# Mutations in a nanobody directed at a putative mannose-6-phosphate isomerase

The target was a putative mannose-6-phosphate isomerase, or possibly one domain of it. Its site centred on strand residues Ile5 and Trp10, the intervening loop at Pro7 and Gly9, and nearby Ile28. All structures and outcomes described here were predicted computationally, and none was tested experimentally.

Target sequence: MAKVIRPWGWYENLSSGAGYLIKKLYVIAGERLSLQLHKHRSEHWIIIRGTGTIELDGESKPIKAHDHIIIPVGTSHRVTATEQDLVILELQEGEMLAEEDIIRLEDDYGRK

Starting nanobody: QVQLVETGGGLVQPGGSLKLSCAASGSDFIFYPMGWYRQAPGKQRELVATMFYNGYVLSEDSVKGRFTISRDNAKNTVYLQMNSLKPEDTAVYYCNAFSSSSDYPEYWGQGTQVTVSS

Predicted complex (target, then binder):
């Protein structure tokens, strides 16, 4: 699987089929993803390892290994890796599983 | 204006070595991640190696042990030391970098040709 480099780390597409896509995200300690939402998919995140925080619709909470986070369609979300690199298994489910369904609300890296 | 300038490409025999250099110019910003991709004729561009600000290095398996990425932060310059070169390493090598400005724009160089043949 090819790794896709981003300013915060990288991701790999692990598996896909009708209506789903599975990715692994690697978020470098101290970095965060853009604050974003999706109109055509939901996501489930399982934290494989590391520590961080998640923002969901404006509310922040800590996350750690083995936490499961459900991100419904239209929910704004952003994860931040804190002291340790954060490794996340991401399941996307929906009718449109493409990067075009990313609506960035805030981005430390200039990608709106 | 920011430009990424690659140097160090050329013709080399199998088993030989080259050191590529890429300098970011036109800005006072720090660049990270910063690294290298390559594209052989008729193939898709592929990651070779990149280095993140904290020093973490991501390399493709086919070059591990042969290629070493390093950088000089003061010069915004990344290097690729390529050893034990094989004909399959023949490609245009492109520098890729993200600026540390508030919008973290991505930049690509024009590429430098590496040719490994006897």
């Amino acid at each position: 699987m090819a790794k896709v480099i981003r300013p915060w780390g990288w991701y790999e597409n692990l598996s896909s089929g009708a209506g789903y896509l599975i990715k692994k995200l690697y978020v470098i300690a101290g970095e965060r993803l853009s604050l974003q939402l999706h109109k055509h998919r939901s996501e489930h995140w399982i934290i494989i390892r590391g520590t961080g925080t998640i923002e969901l619709d404006g509310e922040s909470k800590p996350i750690k290994a083995h936490d499961h986070i459900i991100i419904p369609v239209g929910t704004s979300h952003r994860v931040t890796a804190t002291e340790q690199d954060l490794v996340i298994l991401e399941l996307q489910e929906g009718e449109m599983l493409a990067e075009e369904d990313i609506i960035r609300l805030e981005d430390d890296y200039g990608r709106k | 204006q920011v430009q990424l300038v690659e140097t160090g490409g050329g013709l080399v025999q199998p088993g030989g070595s080259l050191k590529l250099s890429c300098a970011a110019s036109g800005s006072d910003f720090i660049f990270y991640p910063m690294g290298w991709y390559r594209q052989a004729p008729g193939k898709q561009r592929e990651l070779v190696a990149t280095m993140f600000y904290n020093g973490y290095v991501l390399s493709e398996d086919s070059v591990k042990g042969r290629f070493t990425i390093s950088r000089d932060n003061a010069k915004n310059t990344v290097y690729l030391q390529m050893n034990s070169l094989k004909p399959e390493d023949t490609a245009v090598y492109y520098c890729n970098a993200f600026s540390s400005s508030s919008d973290y724009p991505e930049y690509w160089g024009q590429g430098t040709q590496v040719t490994v043949s006897s």

Numbering is sequential along each chain rather than following an antibody scheme. Each variant was built on, and compared with, the best design so far.

## Phe52Leu/Asn54Lys/Asp103Val/Tyr104Phe

In CDR2, Phe52 lay against target Ile5, Gly9, Trp10 and Ile28, and Asn54 grazed Ile28. In CDR3, Asp103 made a backbone hydrogen bond with target Gly110, and Tyr104 contacted target Pro7, Asp108 and Tyr109. In simulations, the variant was predicted to bind far less favorably than the starting design. No reliable pose emerged, although losing the central ring at 52 was a plausible cause.

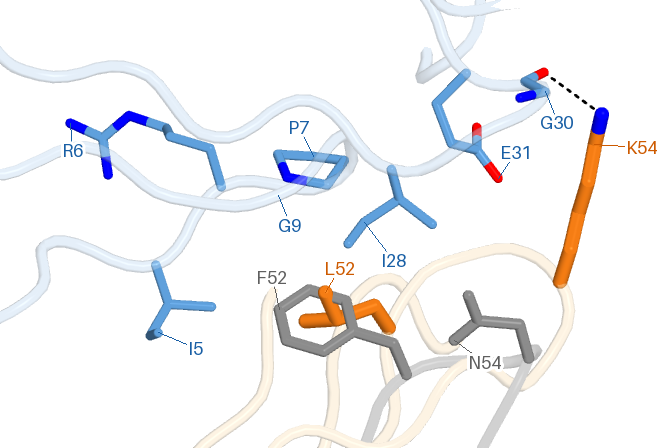
Phe52Leu and Asn54Lys near target Ile5, Gly9, Ile28 and Glu31, with old side chains gray, new ones orange and target residues blue. Here and below, any dashes link polar atoms that lie close in one sampled model; the text goes by what most predictions agree on, which may be fewer bonds.

## Tyr104Pro

Tyr104 rested on target Pro7, Asp108 and Tyr109. With proline there, predicted affinity improved, and the mutation was kept. Pro104 made no lasting target contact, so contacts did not explain the gain; proline may have restrained CDR3 in a useful shape.

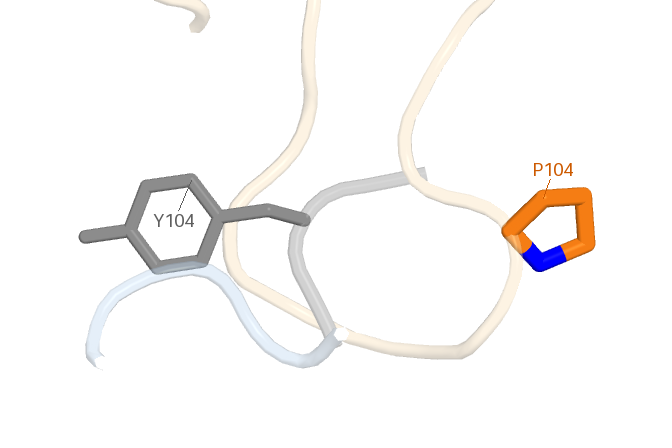
Tyr104Pro, with the old binder superimposed on the new pose and no target residue close enough to draw.

## Phe52Trp/Asn54Arg/Phe98Leu/Ser102Glu

Phe52 covered the target's central hydrophobic patch, and Asn54 skimmed target Ile28 and Ala29. In CDR3, Phe98 contacted target Ile5 and Pro7, and Ser102 grazed Tyr109 and Gly110. The predicted effect on binding was favorable, and all four mutations were carried forward.

Trp52 preserved the packing and added hydrogen bonding to the backbone of target Arg6 and Pro7, which a phenyl ring, lacking the indole NH, cannot offer. Arg54 formed a salt bridge with target Glu31, Leu98 lay against target Arg6 and Pro7, and Glu102 remained peripheral. Binder Tyr32 also gained packing, and Tyr56 a hydrogen bond. The new polar contacts probably helped, but no mutation was isolated.

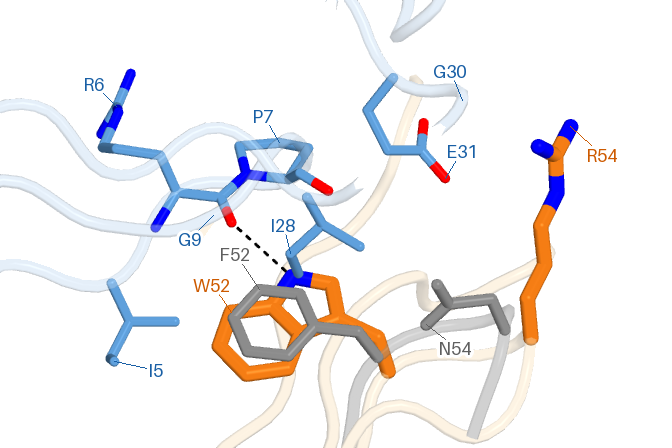
Phe52Trp and Asn54Arg near target Ile5, Arg6, Pro7, Ile28 and Glu31.

## Tyr53Ser

Tyr53, in CDR2, had no persistent target contact. The serine variant was predicted to roughly match the best design so far and was not adopted. Ser53 likewise made no stable contact, suggesting that this side chain mattered little, although binder Leu98 gained contact with target Ile5.

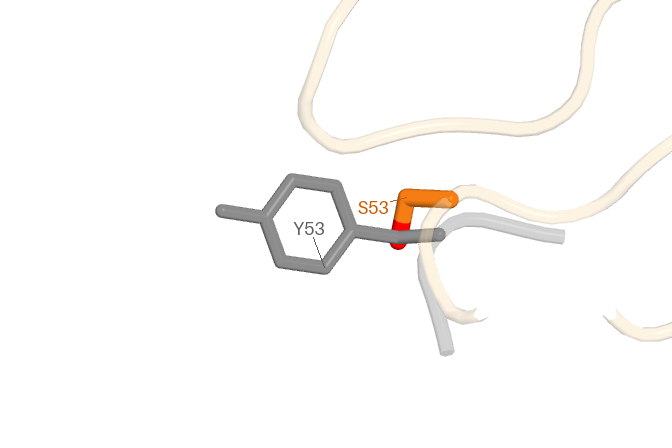
Tyr53Ser, with no target residue close enough to draw.

## Arg54Asn/Tyr56Trp/Ser100Thr/Glu102Leu

Arg54 paired with target Glu31, while Tyr56 lay against target Trp10, Tyr26 and Ile28 and hydrogen-bonded to Tyr26. Ser100 contacted target Tyr109 and the Gly110 backbone, and Glu102 grazed Gly110. The mutations made predicted binding much weaker. No dependable pose was found; removing the arginine's charge and the tyrosine's hydroxyl may have contributed.

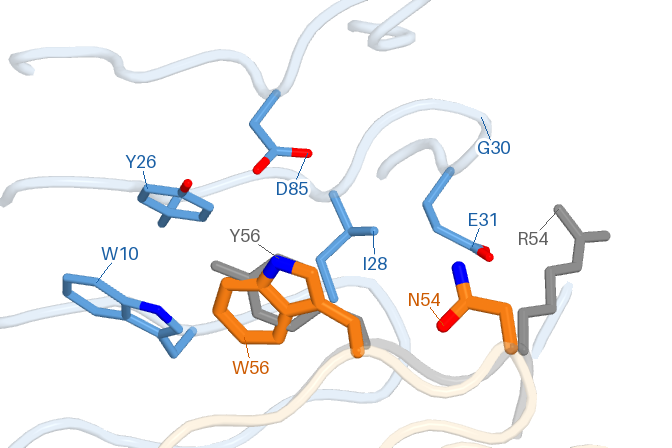
Tyr56Trp and Arg54Asn near target Trp10, Tyr26, Ile28 and Glu31.

## Trp52Phe/Arg54Asn/Tyr56Ala/Leu58Gln

These CDR2 residues spanned the site, from Leu58 on target Lys3 and Trp10, through Trp52 and Tyr56 around target Ile28, to Arg54 at target Glu31. With all four replaced, the nanobody was expected to bind far less tightly. Its position could not be modelled reliably, perhaps because hydrophobic surface and polar anchors were removed together.

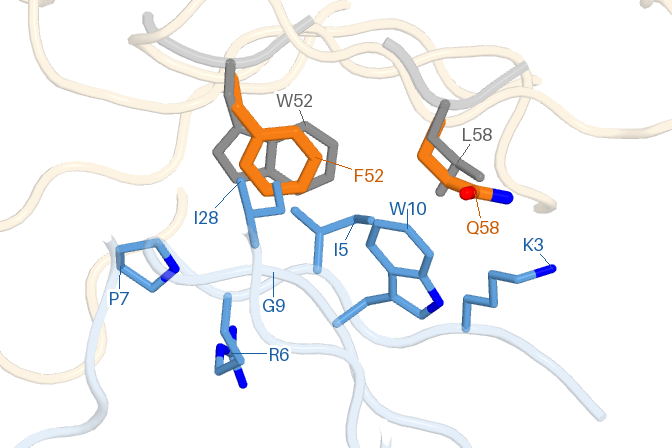
Trp52Phe and Leu58Gln near target Lys3, Ile5, Pro7, Trp10 and Ile28.

## Tyr32Ala/Tyr53Ser/Tyr56Arg/Ser101Asp

Tyr32, in CDR1, contacted target Pro7 and Tyr109, and Tyr56 engaged target Trp10, Tyr26 and Ile28. Tyr53 had no stable contact, and Ser101 grazed target Tyr109 and Gly110. In simulations, the variant was predicted to bind more favorably, and it became the best design so far.

Arg56 kept contact with target Ile28 and formed a salt bridge with target Asp85, a dual role suited to arginine's long aliphatic stem and charged tip. Ala32 still touched target Pro7, Asp101 grazed it, and Ser53 stayed clear. Binder Leu98 exchanged target Pro7 for Ile5, and binder Glu102 approached the similarly charged target Asp107. The salt bridge was a likely, though unproven, source of the gain.

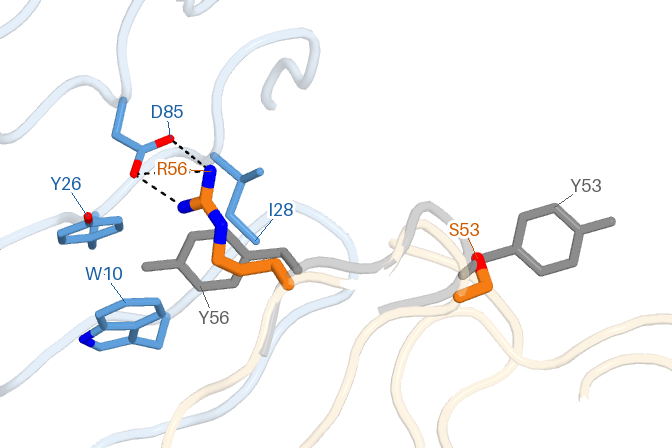
Tyr56Arg and Tyr53Ser, with target Trp10, Tyr26, Ile28 and Asp85.

## Trp52Tyr/Arg56Tyr/Ser99Thr/Glu102Asp

Trp52 filled the central patch, Arg56 paired with target Asp85, Ser99 had no stable contact, and Glu102 lay against target Arg104 and Asp107. Predicted affinity worsened. Tyr52 still hydrogen-bonded to the target backbone but lost Ile5 and Trp10, Tyr56 lacked the salt bridge, and Thr99 only grazed target Pro7. Asp102 gained a salt bridge with target Arg104, apparently too little to compensate.

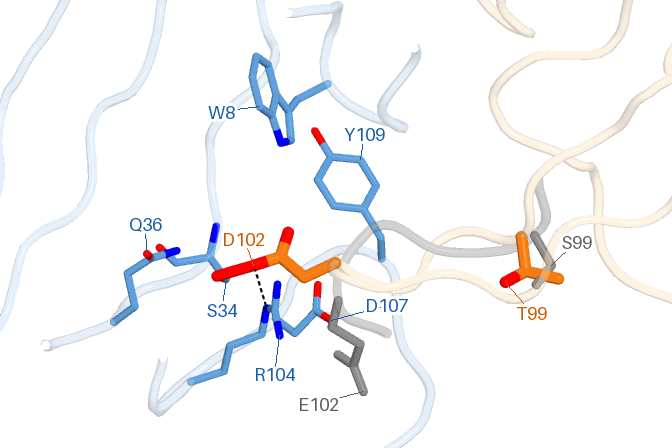
Glu102Asp and Ser99Thr near target Ser34, Arg104, Asp107 and Tyr109.

## Ser100Ile

Ser100, in CDR3, made only glancing contact with target Pro7. The predicted effect of isoleucine was unfavorable. Ile100 merely brushed target Tyr109 and Gly110, and binder Glu102 no longer sat near target Asp107's like charge. These contacts did not explain the loss; the bulkier residue may have disturbed the loop.

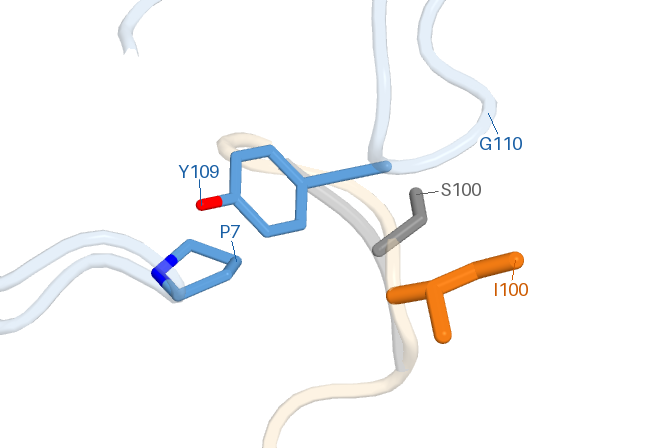
Ser100Ile near target Pro7, Tyr109 and Gly110.

## Arg54Trp/Leu98Arg/Asp101Asn/Glu102Gln

Arg54 paired with target Glu31, Leu98 contacted target Ile5 and Arg6, Asp101 grazed target Pro7, and Glu102 adjoined target Arg104 and Asp107. The best design so far was predicted to remain much the better binder. The variant docked differently, with Trp54 near target Gly30 and Tyr109, Arg98 paired with target Asp85, Asn101 on target Ile5 and Gln102 disengaged. A charge at 98 may have been incompatible with the original hydrophobic contact.

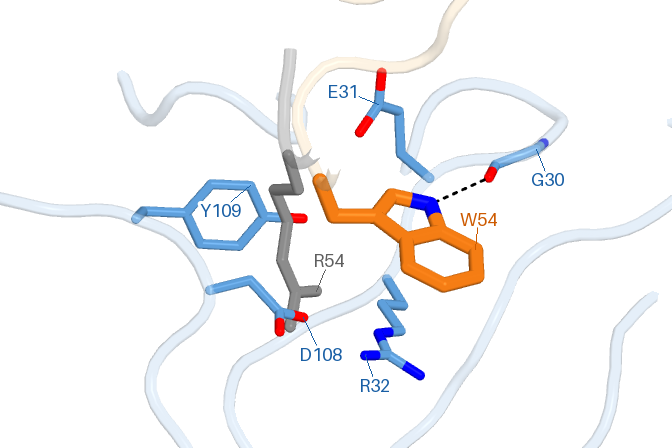
Arg54Trp near target Gly30, Glu31, Arg32, Asp108 and Tyr109, with the old binder superimposed on the new pose.

## Trp52Gln/Arg56Tyr/Leu98Ile/Glu102Ser

Trp52 and Leu98 shared target Ile5, Arg56 paired with target Asp85, and Glu102 adjoined target Arg104. These mutations made modelled binding much weaker, and the pose shifted. Gln52 hydrogen-bonded to the target Arg6 backbone but packed only against Ile28, suggesting that a hydrogen bond could not replace the ring. Tyr56 lacked the salt bridge, Ile98 contacted target Ile5 and Pro7, and Ser102 disengaged.

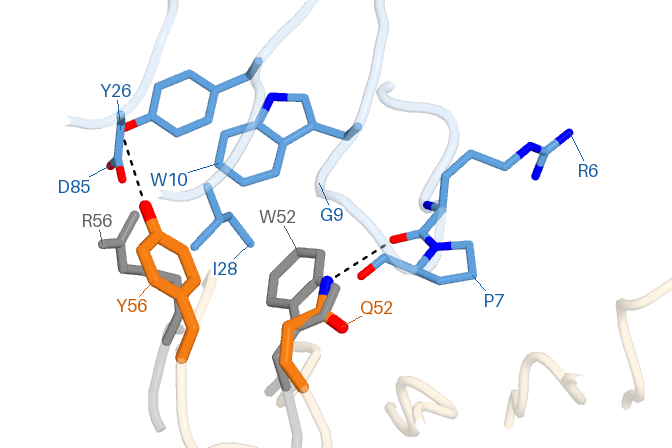
Trp52Gln and Arg56Tyr near target Arg6, Trp10, Tyr26, Ile28 and Asp85.

## Trp52Phe/Arg54Asn/Arg56Tyr/Leu98His

Trp52 hydrogen-bonded to the target backbone, the arginines paired with target Glu31 and Asp85, and Leu98 contacted target Ile5 and Arg6. The variant was expected to bind far less tightly. Phe52, Asn54 and Tyr56 all touched target Ile28, and His98 met target Pro7, but the hydrogen bonding and both salt bridges were gone, which probably explained much of the loss.

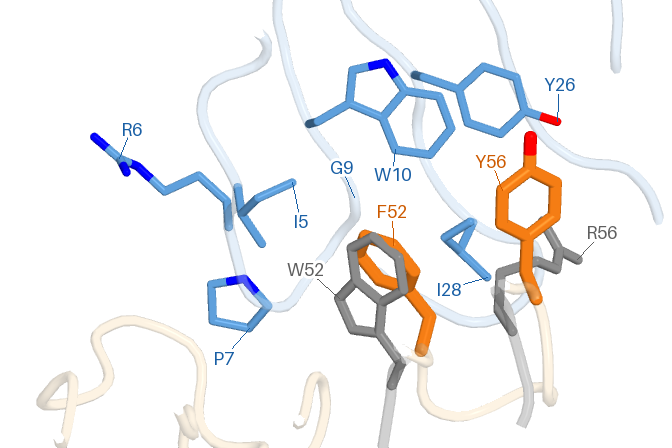
Trp52Phe and Arg56Tyr near target Ile5, Pro7, Trp10, Tyr26 and Ile28.

## Pro33Ala/Trp52Phe/Arg56Tyr/Leu98His

Pro33, in CDR1, rested on target Ile5 and Pro7, alongside Trp52 and Leu98, while Arg56 paired with target Asp85. In simulations, the variant was predicted to bind less favorably. Ala33 only grazed target Ile5, which His98 contacted; Phe52 lost the backbone bonding, and Tyr56 exchanged the salt bridge for a hydrogen bond to target Tyr26. The decline was milder than in the preceding variant, possibly because Arg54 remained, although position 33 also differed.

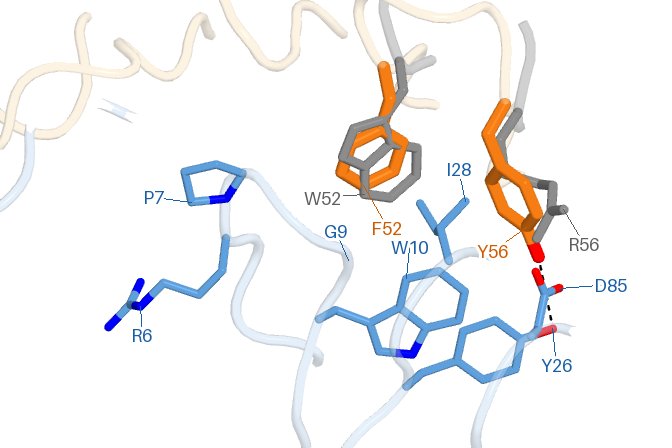
Trp52Phe and Arg56Tyr near target Arg6, Pro7, Trp10, Tyr26 and Asp85.

## Pro33Phe/Arg54Phe/Leu58Arg/Asp103Gly

Pro33 contacted target Ile5 and Pro7, Arg54 target Glu31, and Leu58 target Lys3 and Trp10; Asp103 grazed target Arg104. Predicted affinity worsened greatly, and no trustworthy pose was obtained. Crowding at 33, the lost charge at 54 and repulsion between Arg58 and target Lys3 were all possible causes.

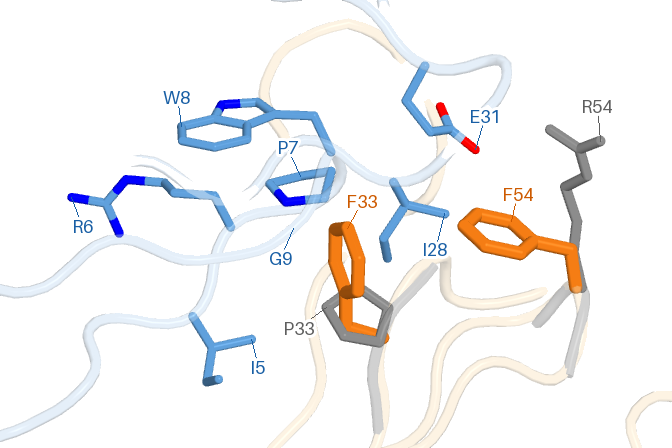
Arg54Phe and Pro33Phe near target Ile5, Pro7, Ile28 and Glu31, with the variant superimposed on the earlier design's pose.

## Leu58Ile

Leu58 spanned target Lys3 and Trp10. The predicted effect of its isomer was unfavorable. Ile58 retained Trp10 but lost Lys3, suggesting that branching nearer the backbone fitted this surface less well.

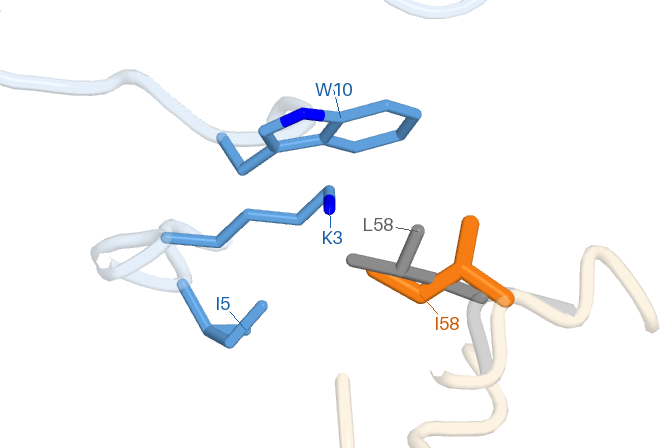
Leu58Ile near target Lys3, Ile5 and Trp10.

## Leu58Phe/Ser100Thr/Asp101Phe/Asp103Pro

Leu58 contacted target Lys3 and Trp10, Ser100 and Asp101 grazed target Pro7, and Asp103 brushed target Arg104. The best design so far was predicted to remain the better binder. Phe58 kept leucine's partners, Thr100 and Phe101 engaged target Gly110, and Pro103 stayed marginal. Binder Leu98 lost target Ile5, so CDR3 may have traded a central contact for peripheral ones.

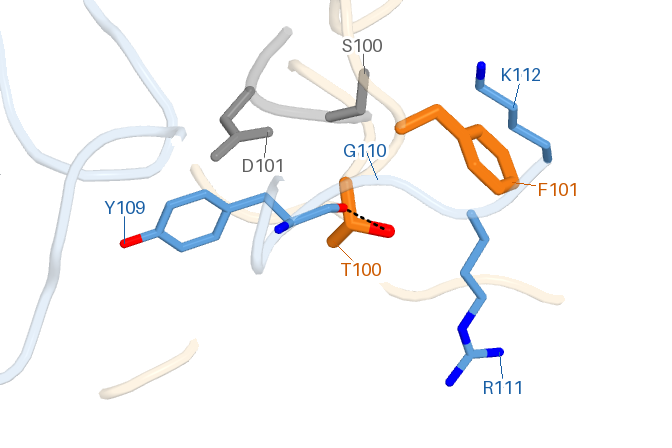
Asp101Phe and Ser100Thr near target Tyr109, Gly110, Arg111 and Lys112, with the old binder superimposed on the new pose.

## Thr50Ser/Arg56Gly/Ser100Asp/Glu102Asp

Thr50, in CDR2, contacted target Ile5, and Arg56 engaged target Ile28 and Asp85. Ser100 grazed target Pro7, and Glu102 adjoined target Arg104 and Asp107. The mutations made predicted binding much weaker. Ser50 only skimmed target Ile5, Gly56 lost contact, and Asp100 brushed the target's C-terminal tail. Asp102 formed salt bridges with target Arg104 and Arg111, which apparently could not offset the CDR2 losses.

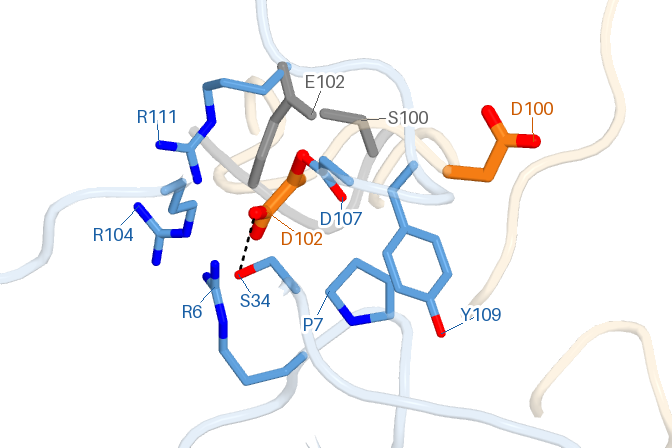
Glu102Asp and Ser100Asp near target Ser34, Arg104, Asp107, Tyr109 and Arg111.

## The resulting design

The best design overall carried Tyr32Ala/Phe52Trp/Tyr53Ser/Asn54Arg/Tyr56Arg/Phe98Leu/Ser101Asp/Ser102Glu/Tyr104Pro. It was predicted to bind far better than the starting nanobody, with moderate confidence in the modelled interface.

Final sequence: QVQLVETGGGLVQPGGSLKLSCAASGSDFIFAPMGWYRQAPGKQRELVATMWSRGRVLSEDSVKGRFTISRDNAKNTVYLQMNSLKPEDTAVYYCNALSSDEDPPEYWGQGTQVTVSS

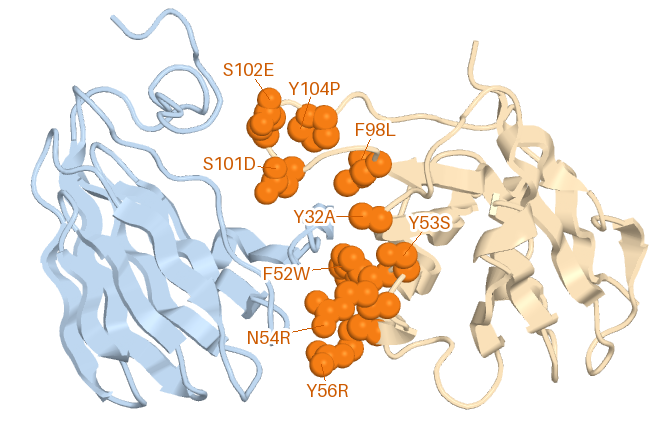
The whole final complex, with the target pale blue, the binder pale orange and side chains that differ from the start as orange spheres.

## What the target wants from a binder

The predictions favored a hydrophobic centre with charged edges. At binder position 52, tryptophan both covered target Ile5, Pro7, Gly9, Trp10 and Ile28 and hydrogen-bonded to the backbone. Pro33, Thr50, Leu98 and framework Leu47 completed the packing around target Ile5, and Leu58 reached target Lys3 and Trp10. Arginines at binder positions 54 and 56 complemented target Glu31 and Asp85, while framework Glu60 paired with target Lys3. Proline was preferred to tyrosine at binder position 104, and position 53 accepted tyrosine or serine.

The predictions disfavored isoleucine at 58 or 100, each tested alone. With less certainty, since these mutations came in groups, they argued against shrinking Trp52, replacing either arginine, placing polar residues at 98, or gaining peripheral CDR3 contacts at the expense of the centre.